# A minibinder at the surface of a PemK/MazF toxin

The starting design was an 89-residue helical minibinder set against a type II toxin-antitoxin system PemK/MazF family toxin from Faecalibaculum rodentium.

Target sequence: MEDKEIKRGDVFWVDVPAFTRHVAQKIRPCVVISNDRVNKTDNNIMVVPLTHSIKRLDLACNVMVDSLHSVAKCNTVMTVGRELILSKYSEVTQWELQHISAAVATHICG

Starting binder sequence: SRRKRTIDEAVEEYVDYLQNDEYEDDDDFDFDDLLYGMSESEISEVWRRSLGRSQDRILRRLRRALRRDPNDPILRLNYRSYLELFGLA

Modelled complex:
């Protein structure tokens, strides 16, 4: 039974597949970027991961989320099934969400 | 056998990670292990101290990127946010 509500801008712990050939599947915080109409009705939720690494703040796809001591990796958009979205950890501000959304759009379209 | 680091230990390991600037590779470093057992306030302290100790490196890269694209809203956000953490804005 799904008893969690998934909203755009929420940060959930998500069971994310490995992105390198040598790293096991990892549970990490991700920002929900799909709209709430989709989030209510679809099994597929679009997210971007957060990392604690500030190594590449010089890349426009990396959006600082200071309140969570993290960076949103907006070049790493993922679609995950609802069963992989575990517990809610936090949420980003509307300002942060706007910048994350803009960074994703720009990374796709230029 | 997993052990909680002291704040000082975690800061040293994170700073060492940040000082490796040959290649970008966010997945080579195990932040879950680094921050194991820490409260949110401990994580905040590690983060702030590590960023502070790496200030010259971080600002050099940000300024270089902003010289190439001075009106990019994300680079401007990241730069301003970083400066505000340390009262440099």
């Amino acid at each position: 039974m799904e008893d969690k509500e998934i909203k755009r801008g929420d940060v959930f712990w998500v069971d994310v597949p490995a992105f390198t050939r040598h790293v096991a599947q990892k549970i990490r915080p991700c920002v929900v970027i799909s709209n709430d109409r989709v989030n209510k009705t679809d099994n597929n939720i679009m997210v971007v991961p957060l990392t604690h690494s500030i190594k590449r703040l010089d890349l426009a796809c990396n959006v600082m989320v200071d309140s969570l001591h993290s960076v949103a990796k907006c070049n790493t958009v993922m679609t995950v099934g609802r069963e992989l979205i575990l517990s809610k950890y936090s949420e980003v501000t509307q300002w942060e969400l706007q910048h994350i959304s803009a960074a994703v759009a720009t990374h796709i379209c230029g | 056998s997993r052990r909680k680091r002291t704040i000082d230990e975690a800061v040293e390991e994170y700073v060492d990670y940040l000082q490796n600037d040959e290649y970008e590779d966010d997945d080579d470093f195990d932040f879950d292990d680094l921050l194991y057992g820490m409260s949110e306030s401990e994580i905040s302290e590690v983060w702030r101290r590590s960023l502070g100790r790496s200030q010259d490196r971080i600002l050099r890269r940000l300024r270089r990127a902003l010289r190439r694209d001075p009106n990019d809203p994300i680079l401007r956000l990241n730069y301003r946010s970083y400066l505000e953490l340390f009262g440099l804005a």

All structures and binding changes described here were computed from models, not measured.

The binder's first two helices lay beside the target loop running from His52 to Ala60, and the acidic binder loop between them reached the target's Arg28, Arg56 and Lys73. The third helix ran past the target's His69, Ile54 and Asp58. The fourth covered the target's Ala60 and Met64 and met the target helix bearing His99.

Each candidate carried one or two substitutions in the binder and was compared with the template, meaning the best design up to that point.

## The acidic rim and the surface around target His69

Candidate 1 changed glutamate 40 to aspartate, and predicted binding was unchanged. The glutamate, in the third helix, had formed a hydrogen bond with the target's Tyr89. The shorter aspartate lost it and only grazed the target's His69, which suggested that the bond contributed little. The template kept glutamate.

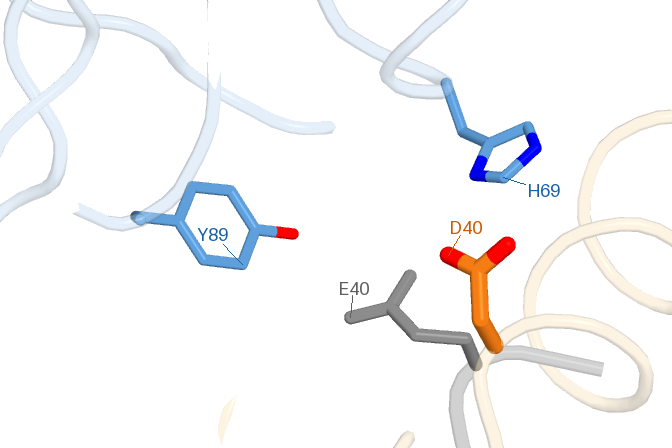
Glutamate 40 to aspartate, with the old side chain in gray, the new one in orange, and the target's His69 and Tyr89 in blue. Throughout, dashed lines are the polar contacts of just the one model drawn; a bond that most other predictions lack is treated as absent in the text.

Candidate 2, aspartate 27 to phenylalanine, was expected neither to help nor to hurt. This loop position traded a salt bridge with the target's Arg28 for packing against its Phe19, Val23, Pro49, Lys73 and Thr76. The new packing may have offset the lost charge pair, although third-helix contacts with the target's Ile54 and Asp58 also lapsed. Aspartate stayed.

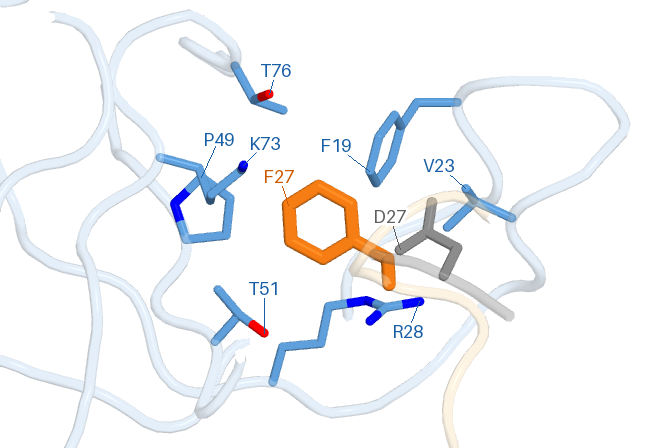
Aspartate 27 to phenylalanine among target residues including Phe19, Val23, Arg28 and Lys73.

Candidate 3 replaced tryptophan 47 with asparagine and was predicted to weaken binding. From the third helix, the tryptophan had rested against the target's Ile54, Met64, Asp66 and His69, with hydrogen bonds to the target backbone at His52 and His69. Asparagine made no lasting contact, and the binder's Ser44 lost its hold on the target's His69. A small amide probably could not span the surface covered by the indole ring, and tryptophan was retained.

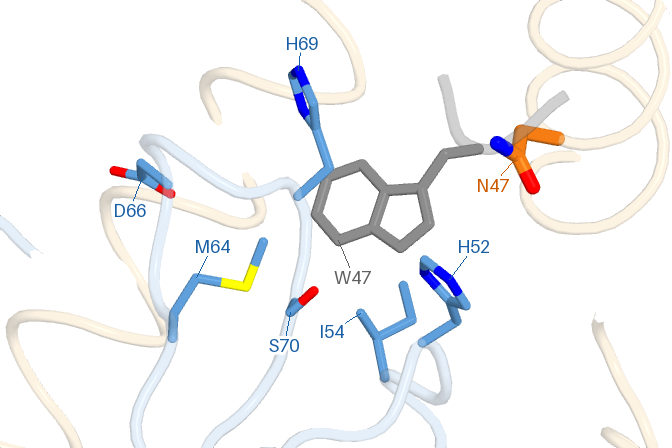
Tryptophan 47 to asparagine, with target residues including Ile54, Met64, Asp66 and His69.

In candidate 4, glutamate 24 to aspartate left predicted binding about the same. The shorter side chain gave up a salt bridge with the target's Arg56 and found no other steady partner. Charge pairs on flexible loops compete with water and often add little, which may have applied here. The template did not change.

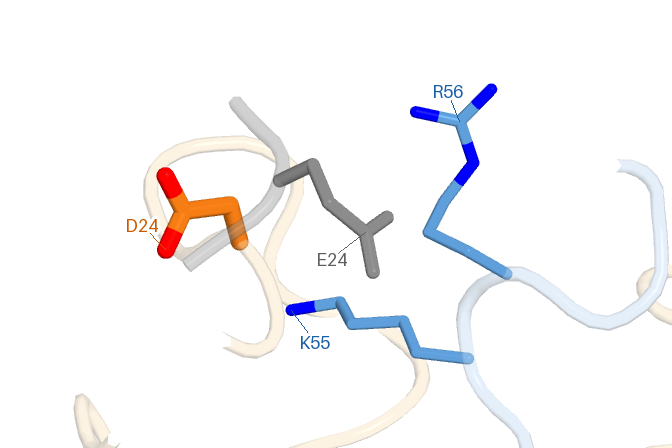
Glutamate 24 to aspartate near the target's Lys55 and Arg56.

## Along the target loop from His52 to Ala60

Candidate 5, leucine 35 to serine, was expected to be a weaker binder. The second-helix leucine had leaned on the target's His52, whereas serine had no stable contact, and the binder's Phe31 also parted from the target's Ser53. Reduced nonpolar bulk was one possible cause, though the contacts alone could not establish it. Leucine was kept.

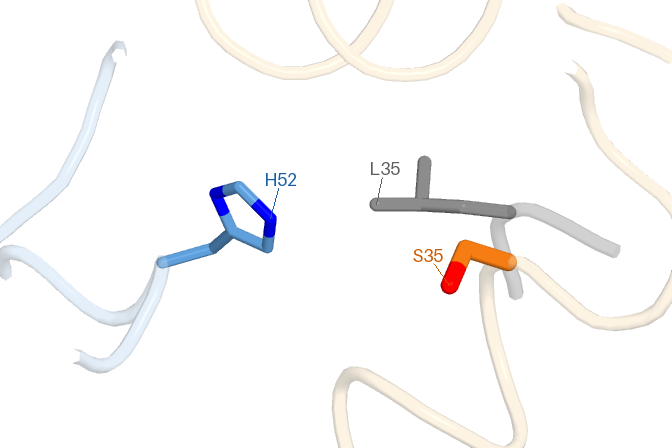
Leucine 35 to serine beside the target's His52.

Candidate 6 changed leucine 18 to valine, and predicted binding improved. In the first helix, leucine had touched the target's Ile54 and Lys55, while valine touched only Ile54. New packing appeared nearby, with the binder's Tyr14, Leu51 and Ile58 meeting the target's Ile54, Met64 and Leu57, respectively, although the binder's Ala65 and Ile74 lost contacts. The smaller side chain may have let the helices settle against these nonpolar residues. This candidate became the template.

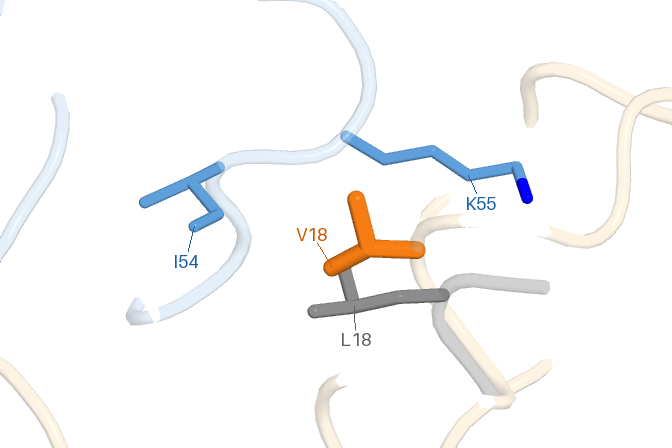
Leucine 18 to valine with the target's Ile54 and Lys55.

With leucine 75 to glutamate, candidate 7 showed a large reduction in predicted binding. Both side chains reached from the fourth helix to the target's Ala60, but an alanine methyl group offers nothing to compensate a carboxylate for lost water. That mismatch was a plausible cause, perhaps compounded by the target's nearby Asp58. The salt bridge from the binder's Asp32 to the target's Lys26 also disappeared. The substitution was dropped.

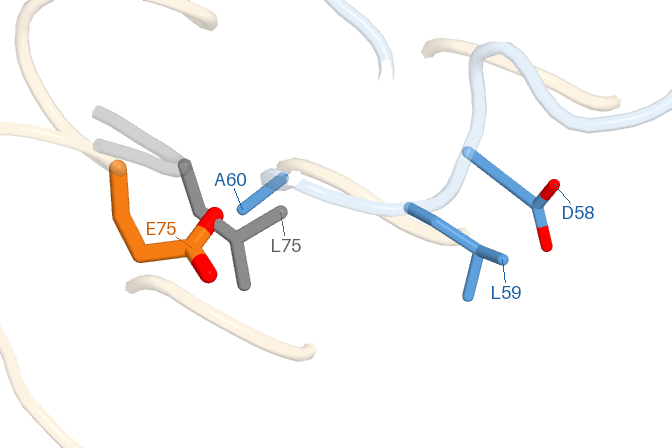
Leucine 75 to glutamate beside the target's Asp58, Leu59 and Ala60.

## Target Met64, Asp66 and the flanking loops

Candidate 8, leucine 85 to tyrosine, was predicted to strengthen binding. Tyrosine preserved this fourth-helix position's packing against the target's Met64 and Asp66 and added a hydrogen bond to Asp66. A ring with a hydroxyl tip seemed well suited to a nonpolar patch with an acidic edge. Elsewhere, the binder's Pro73 reached the target's Thr106, and its Tyr82 bonded to the target backbone at Met64. Tyr85 joined Val18 in the template.

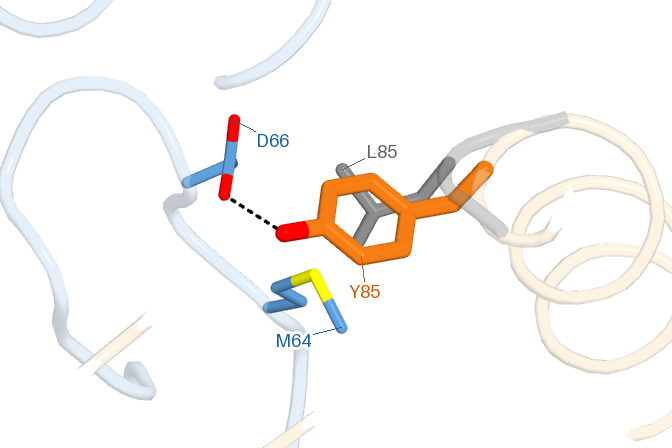
Leucine 85 to tyrosine with the target's Met64 and Asp66.

Candidate 9 changed aspartate 25 to histidine with no appreciable effect on predicted binding. The loop aspartate had only skimmed the target's His22, and histidine made fuller contact with it. Meanwhile, the bond from the binder's Tyr82 to the target's Met64 backbone was lost. These changes were either small or offsetting, and the template stood.

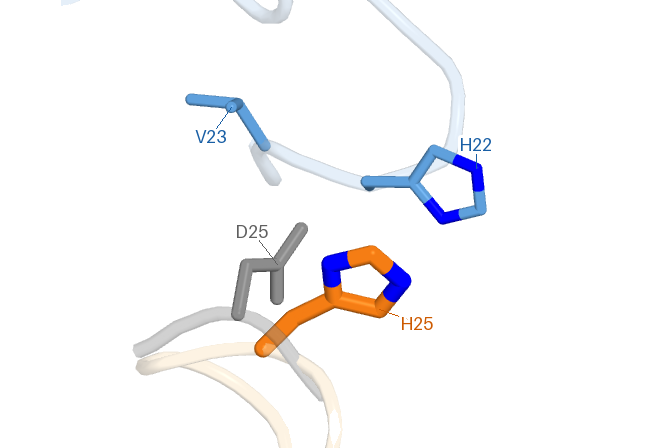
Aspartate 25 to histidine near the target's His22 and Val23.

For candidate 10, alanine 65 to serine, predicted binding was also unchanged. Alanine had scarcely reached the target's Asp58, while serine formed a hydrogen bond with that residue's backbone. The binder's Tyr82 again lost its bond to the target's Met64, so the interface may simply have exchanged one polar contact for another. Alanine remained.

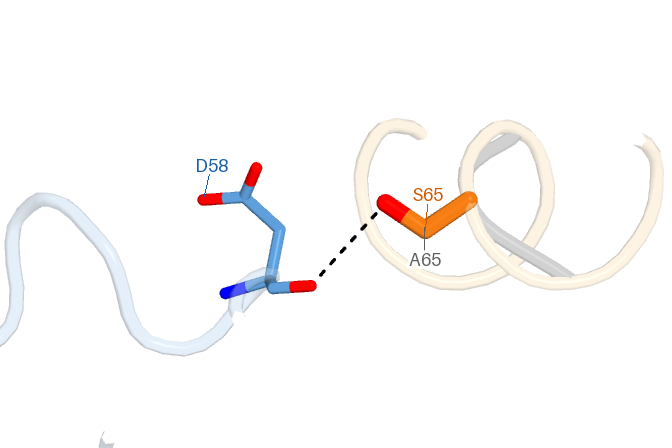
Alanine 65 to serine beside the target's Asp58.

In candidate 11, tryptophan 47 to tyrosine was expected to hurt binding. In this template, tryptophan covered the target's Ile54, Met64, His69 and Ser70 and hydrogen-bonded to its Asp66. Tyrosine retained only the contacts with Ile54 and His69. Together with the asparagine result, this suggested that the site needed the breadth of the indole and that a smaller aromatic ring was insufficient. Tryptophan stayed.

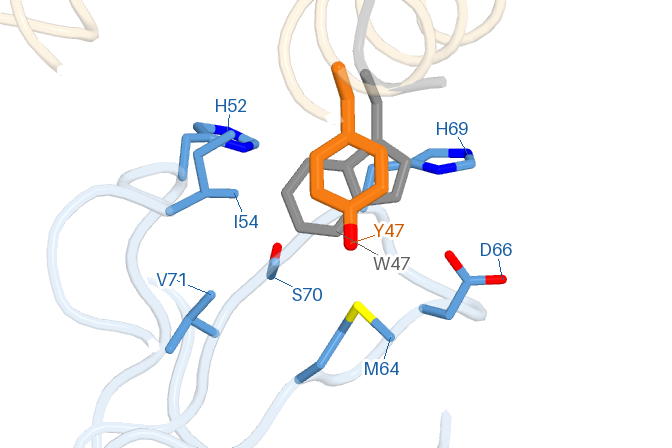
Tryptophan 47 to tyrosine among target residues including Ile54, Met64, Asp66, His69 and Ser70.

Candidate 12 combined phenylalanine 31 to leucine with leucine 75 to alanine, and predicted binding was greatly reduced. Leu31 maintained the contacts with the target's His52 and Ser53, but Ala75 no longer reached the target's Ala60. The binder's Tyr17, Asp26 and Ile43 also lost some packing. A gap at position 75 was a reasonable suspect, although neither substitution was tested alone. Neither was carried forward.

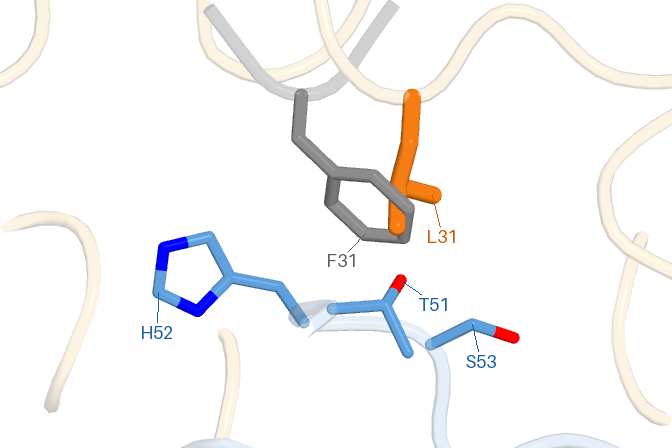
Phenylalanine 31 to leucine with the target's Thr51, His52 and Ser53.

Candidate 13 paired serine 44 to arginine with serine 81 to threonine and was expected to bind about as well as the template. Arg44 still lay against the target's His69 but replaced serine's hydrogen bond there with bonds to the target backbone at Asp66 and Ser67, plus a salt bridge to Asp66. Thr81 rested on the target's His99, which serine had only brushed. The added contacts did not explain the flat outcome, and the pair was set aside.

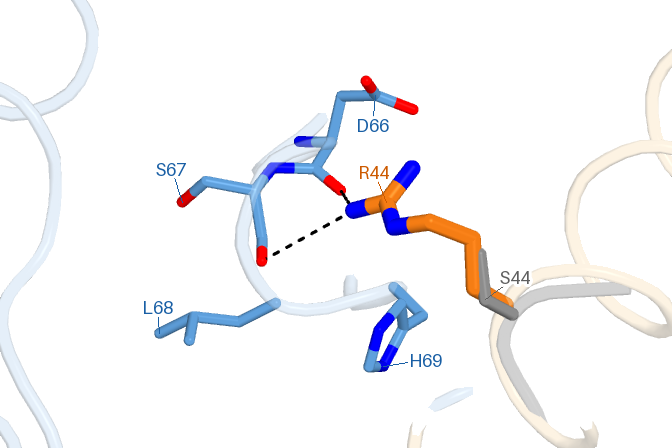
Serine 44 to arginine with the target's Asp66, Ser67, Leu68 and His69.

Candidate 14 carried serine 44 to arginine alone, and predicted binding held level. This time arginine kept both the packing and the hydrogen bond with the target's His69 and added a bond to the target's Ser67 backbone. Its differing partners in the two models suggested a mobile side chain with no strongly preferred position. The template kept serine.

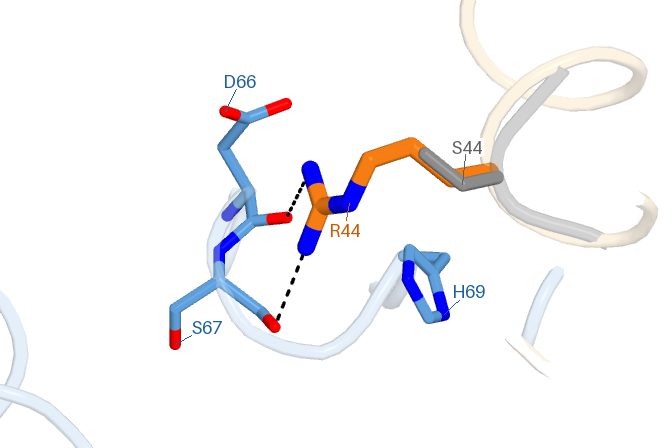
Serine 44 to arginine with the target's Asp66, Ser67 and His69.

## Around target Ile54, Leu57 and Asp58

Candidate 15, leucine 35 to threonine with arginine 61 to asparagine, left predicted binding unchanged. Asn61 stayed against the target's Asp58, losing the salt bridge there but also removing a positive charge from beside the target's Arg56. Thr35 lost the target's His52, just as serine had, so that loss alone could not readily explain candidate 5. Threonine's extra methyl group or the accompanying substitution may have made the difference. The template was retained.

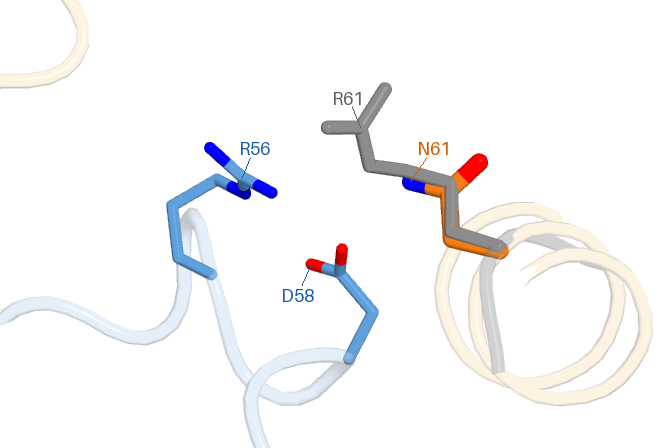
Arginine 61 to asparagine near the target's Arg56 and Asp58.

Candidate 16 joined arginine 61 to asparagine with leucine 75 to tryptophan and was expected to be a much weaker binder. Asn61 behaved as before. Trp75 spread beyond the target's Ala60 onto Asp58 and Leu59, while the binder's Tyr82 lost its bonds to the target backbone at Asn62 and Met64. Candidate 15 had tolerated both Asn61 and those lost bonds, so crowding by the large ring seemed the likelier cause, though it was not isolated. Both substitutions were dropped.

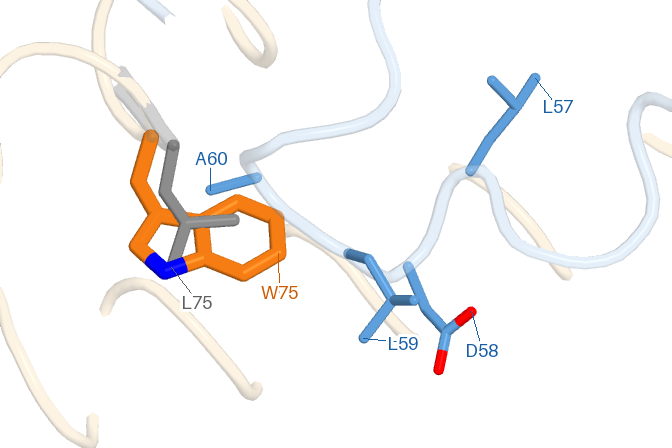
Leucine 75 to tryptophan beside the target's Leu57, Asp58, Leu59 and Ala60.

Candidate 17 changed tyrosine 14 to methionine and leucine 62 to serine, and predicted binding improved. Met14 gave up tyrosine's hydrogen bonds to the target backbone at His52 and Ile54, along with its packing against Ile54. Ser62 had only glancing contact with the target's Leu57 and Asp58, where leucine had rested against Asp58. Elsewhere, the binder's Val18 gained the target's Lys55 and its Trp47 gained packing with the target's Asp66 and Val71, while other contacts lapsed. The contacts did not clearly explain the gain, and neither substitution could be credited alone. Both entered the template.

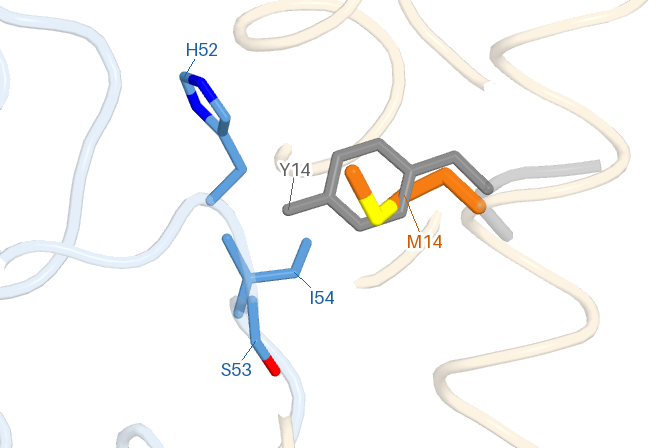
Tyrosine 14 to methionine with the target's His52, Ser53 and Ile54.

In candidate 18, glutamine 19 to aspartate and arginine 61 to asparagine made no real difference to predicted binding. Like glutamine, Asp19 hardly reached the target's Lys55, so its charge yielded no salt bridge. Asn61 again removed both an attraction to the target's Asp58 and a repulsion from its Arg56, effects that may have cancelled. The pair was not adopted.

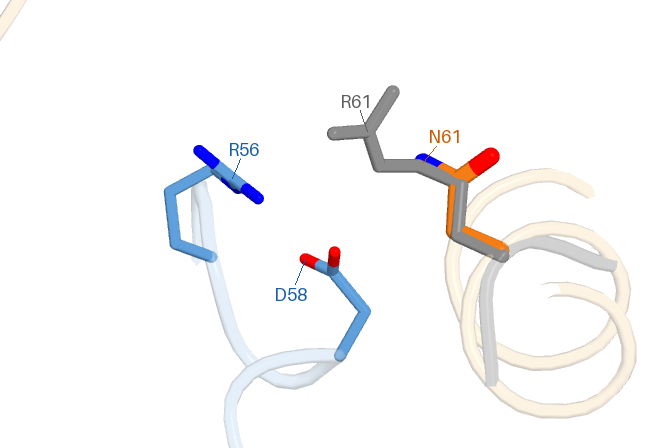
Arginine 61 to asparagine, shown with the target's Arg56 and Asp58.

Candidate 19 combined serine 62 to alanine with asparagine 78 to lysine, and predicted binding was unchanged. Position 62 remained at the fringe of the target's Asp58. Asn78 had hydrogen-bonded to the target's His99 and Ala60 backbone, whereas lysine lay along those residues and bonded to the target backbone at Leu57, Leu59 and Asn62. One polar arrangement apparently served about as well as the other, and the template stayed as it was.

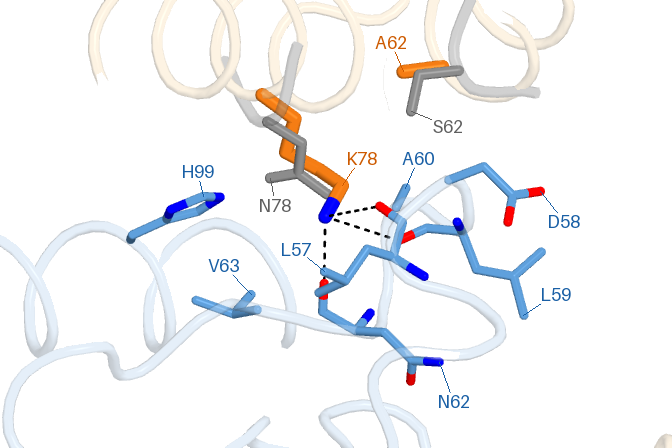
Asparagine 78 to lysine and serine 62 to alanine, with target residues including Leu57, Asp58, Ala60, Asn62 and His99.

## The interface as a whole

The best design was candidate 17, which was predicted to bind far more strongly than the starting design. It carried tyrosine 14 to methionine, leucine 18 to valine, leucine 62 to serine and leucine 85 to tyrosine.

Final binder sequence: SRRKRTIDEAVEEMVDYVQNDEYEDDDDFDFDDLLYGMSESEISEVWRRSLGRSQDRILRRSRRALRRDPNDPILRLNYRSYLEYFGLA

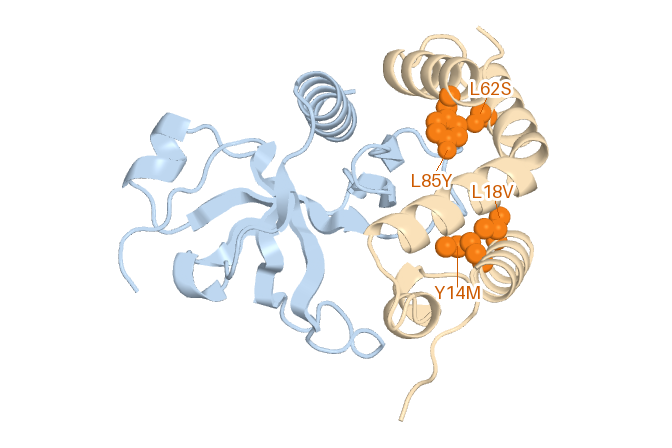
The whole final complex, with the target in pale blue, the binder in pale orange, and the side chains that differ from the start as orange spheres.

The predictions favored nonpolar side chains sized to their sites. On the binder, this meant tryptophan at 47 across the target's Ile54, Met64 and His69, leucine at 75 against the target's Ala60, and a compact valine at 18 beside the target's Ile54. Tyrosine was preferred to leucine at 85, over the target's Met64 and Asp66, although its hydrogen bond was absent from the final model. The binder's Met14 and Ser62 were favored as a pair, and Leu35 remained a sound choice beside the target's His52.

Around this core, the binder's Asp26, Asp27 and Asp32 paired with the target's Lys73, Arg28 and Lys26, respectively. The polar rim was tolerant where it was varied, and extra hydrogen bonds or salt bridges there did not reliably improve predicted binding. The predictions argued against smaller side chains at binder position 47, serine at 35 and, most strongly, departures from leucine at 75, where every candidate carrying an acidic, smaller or bulkier residue was expected to bind much more weakly.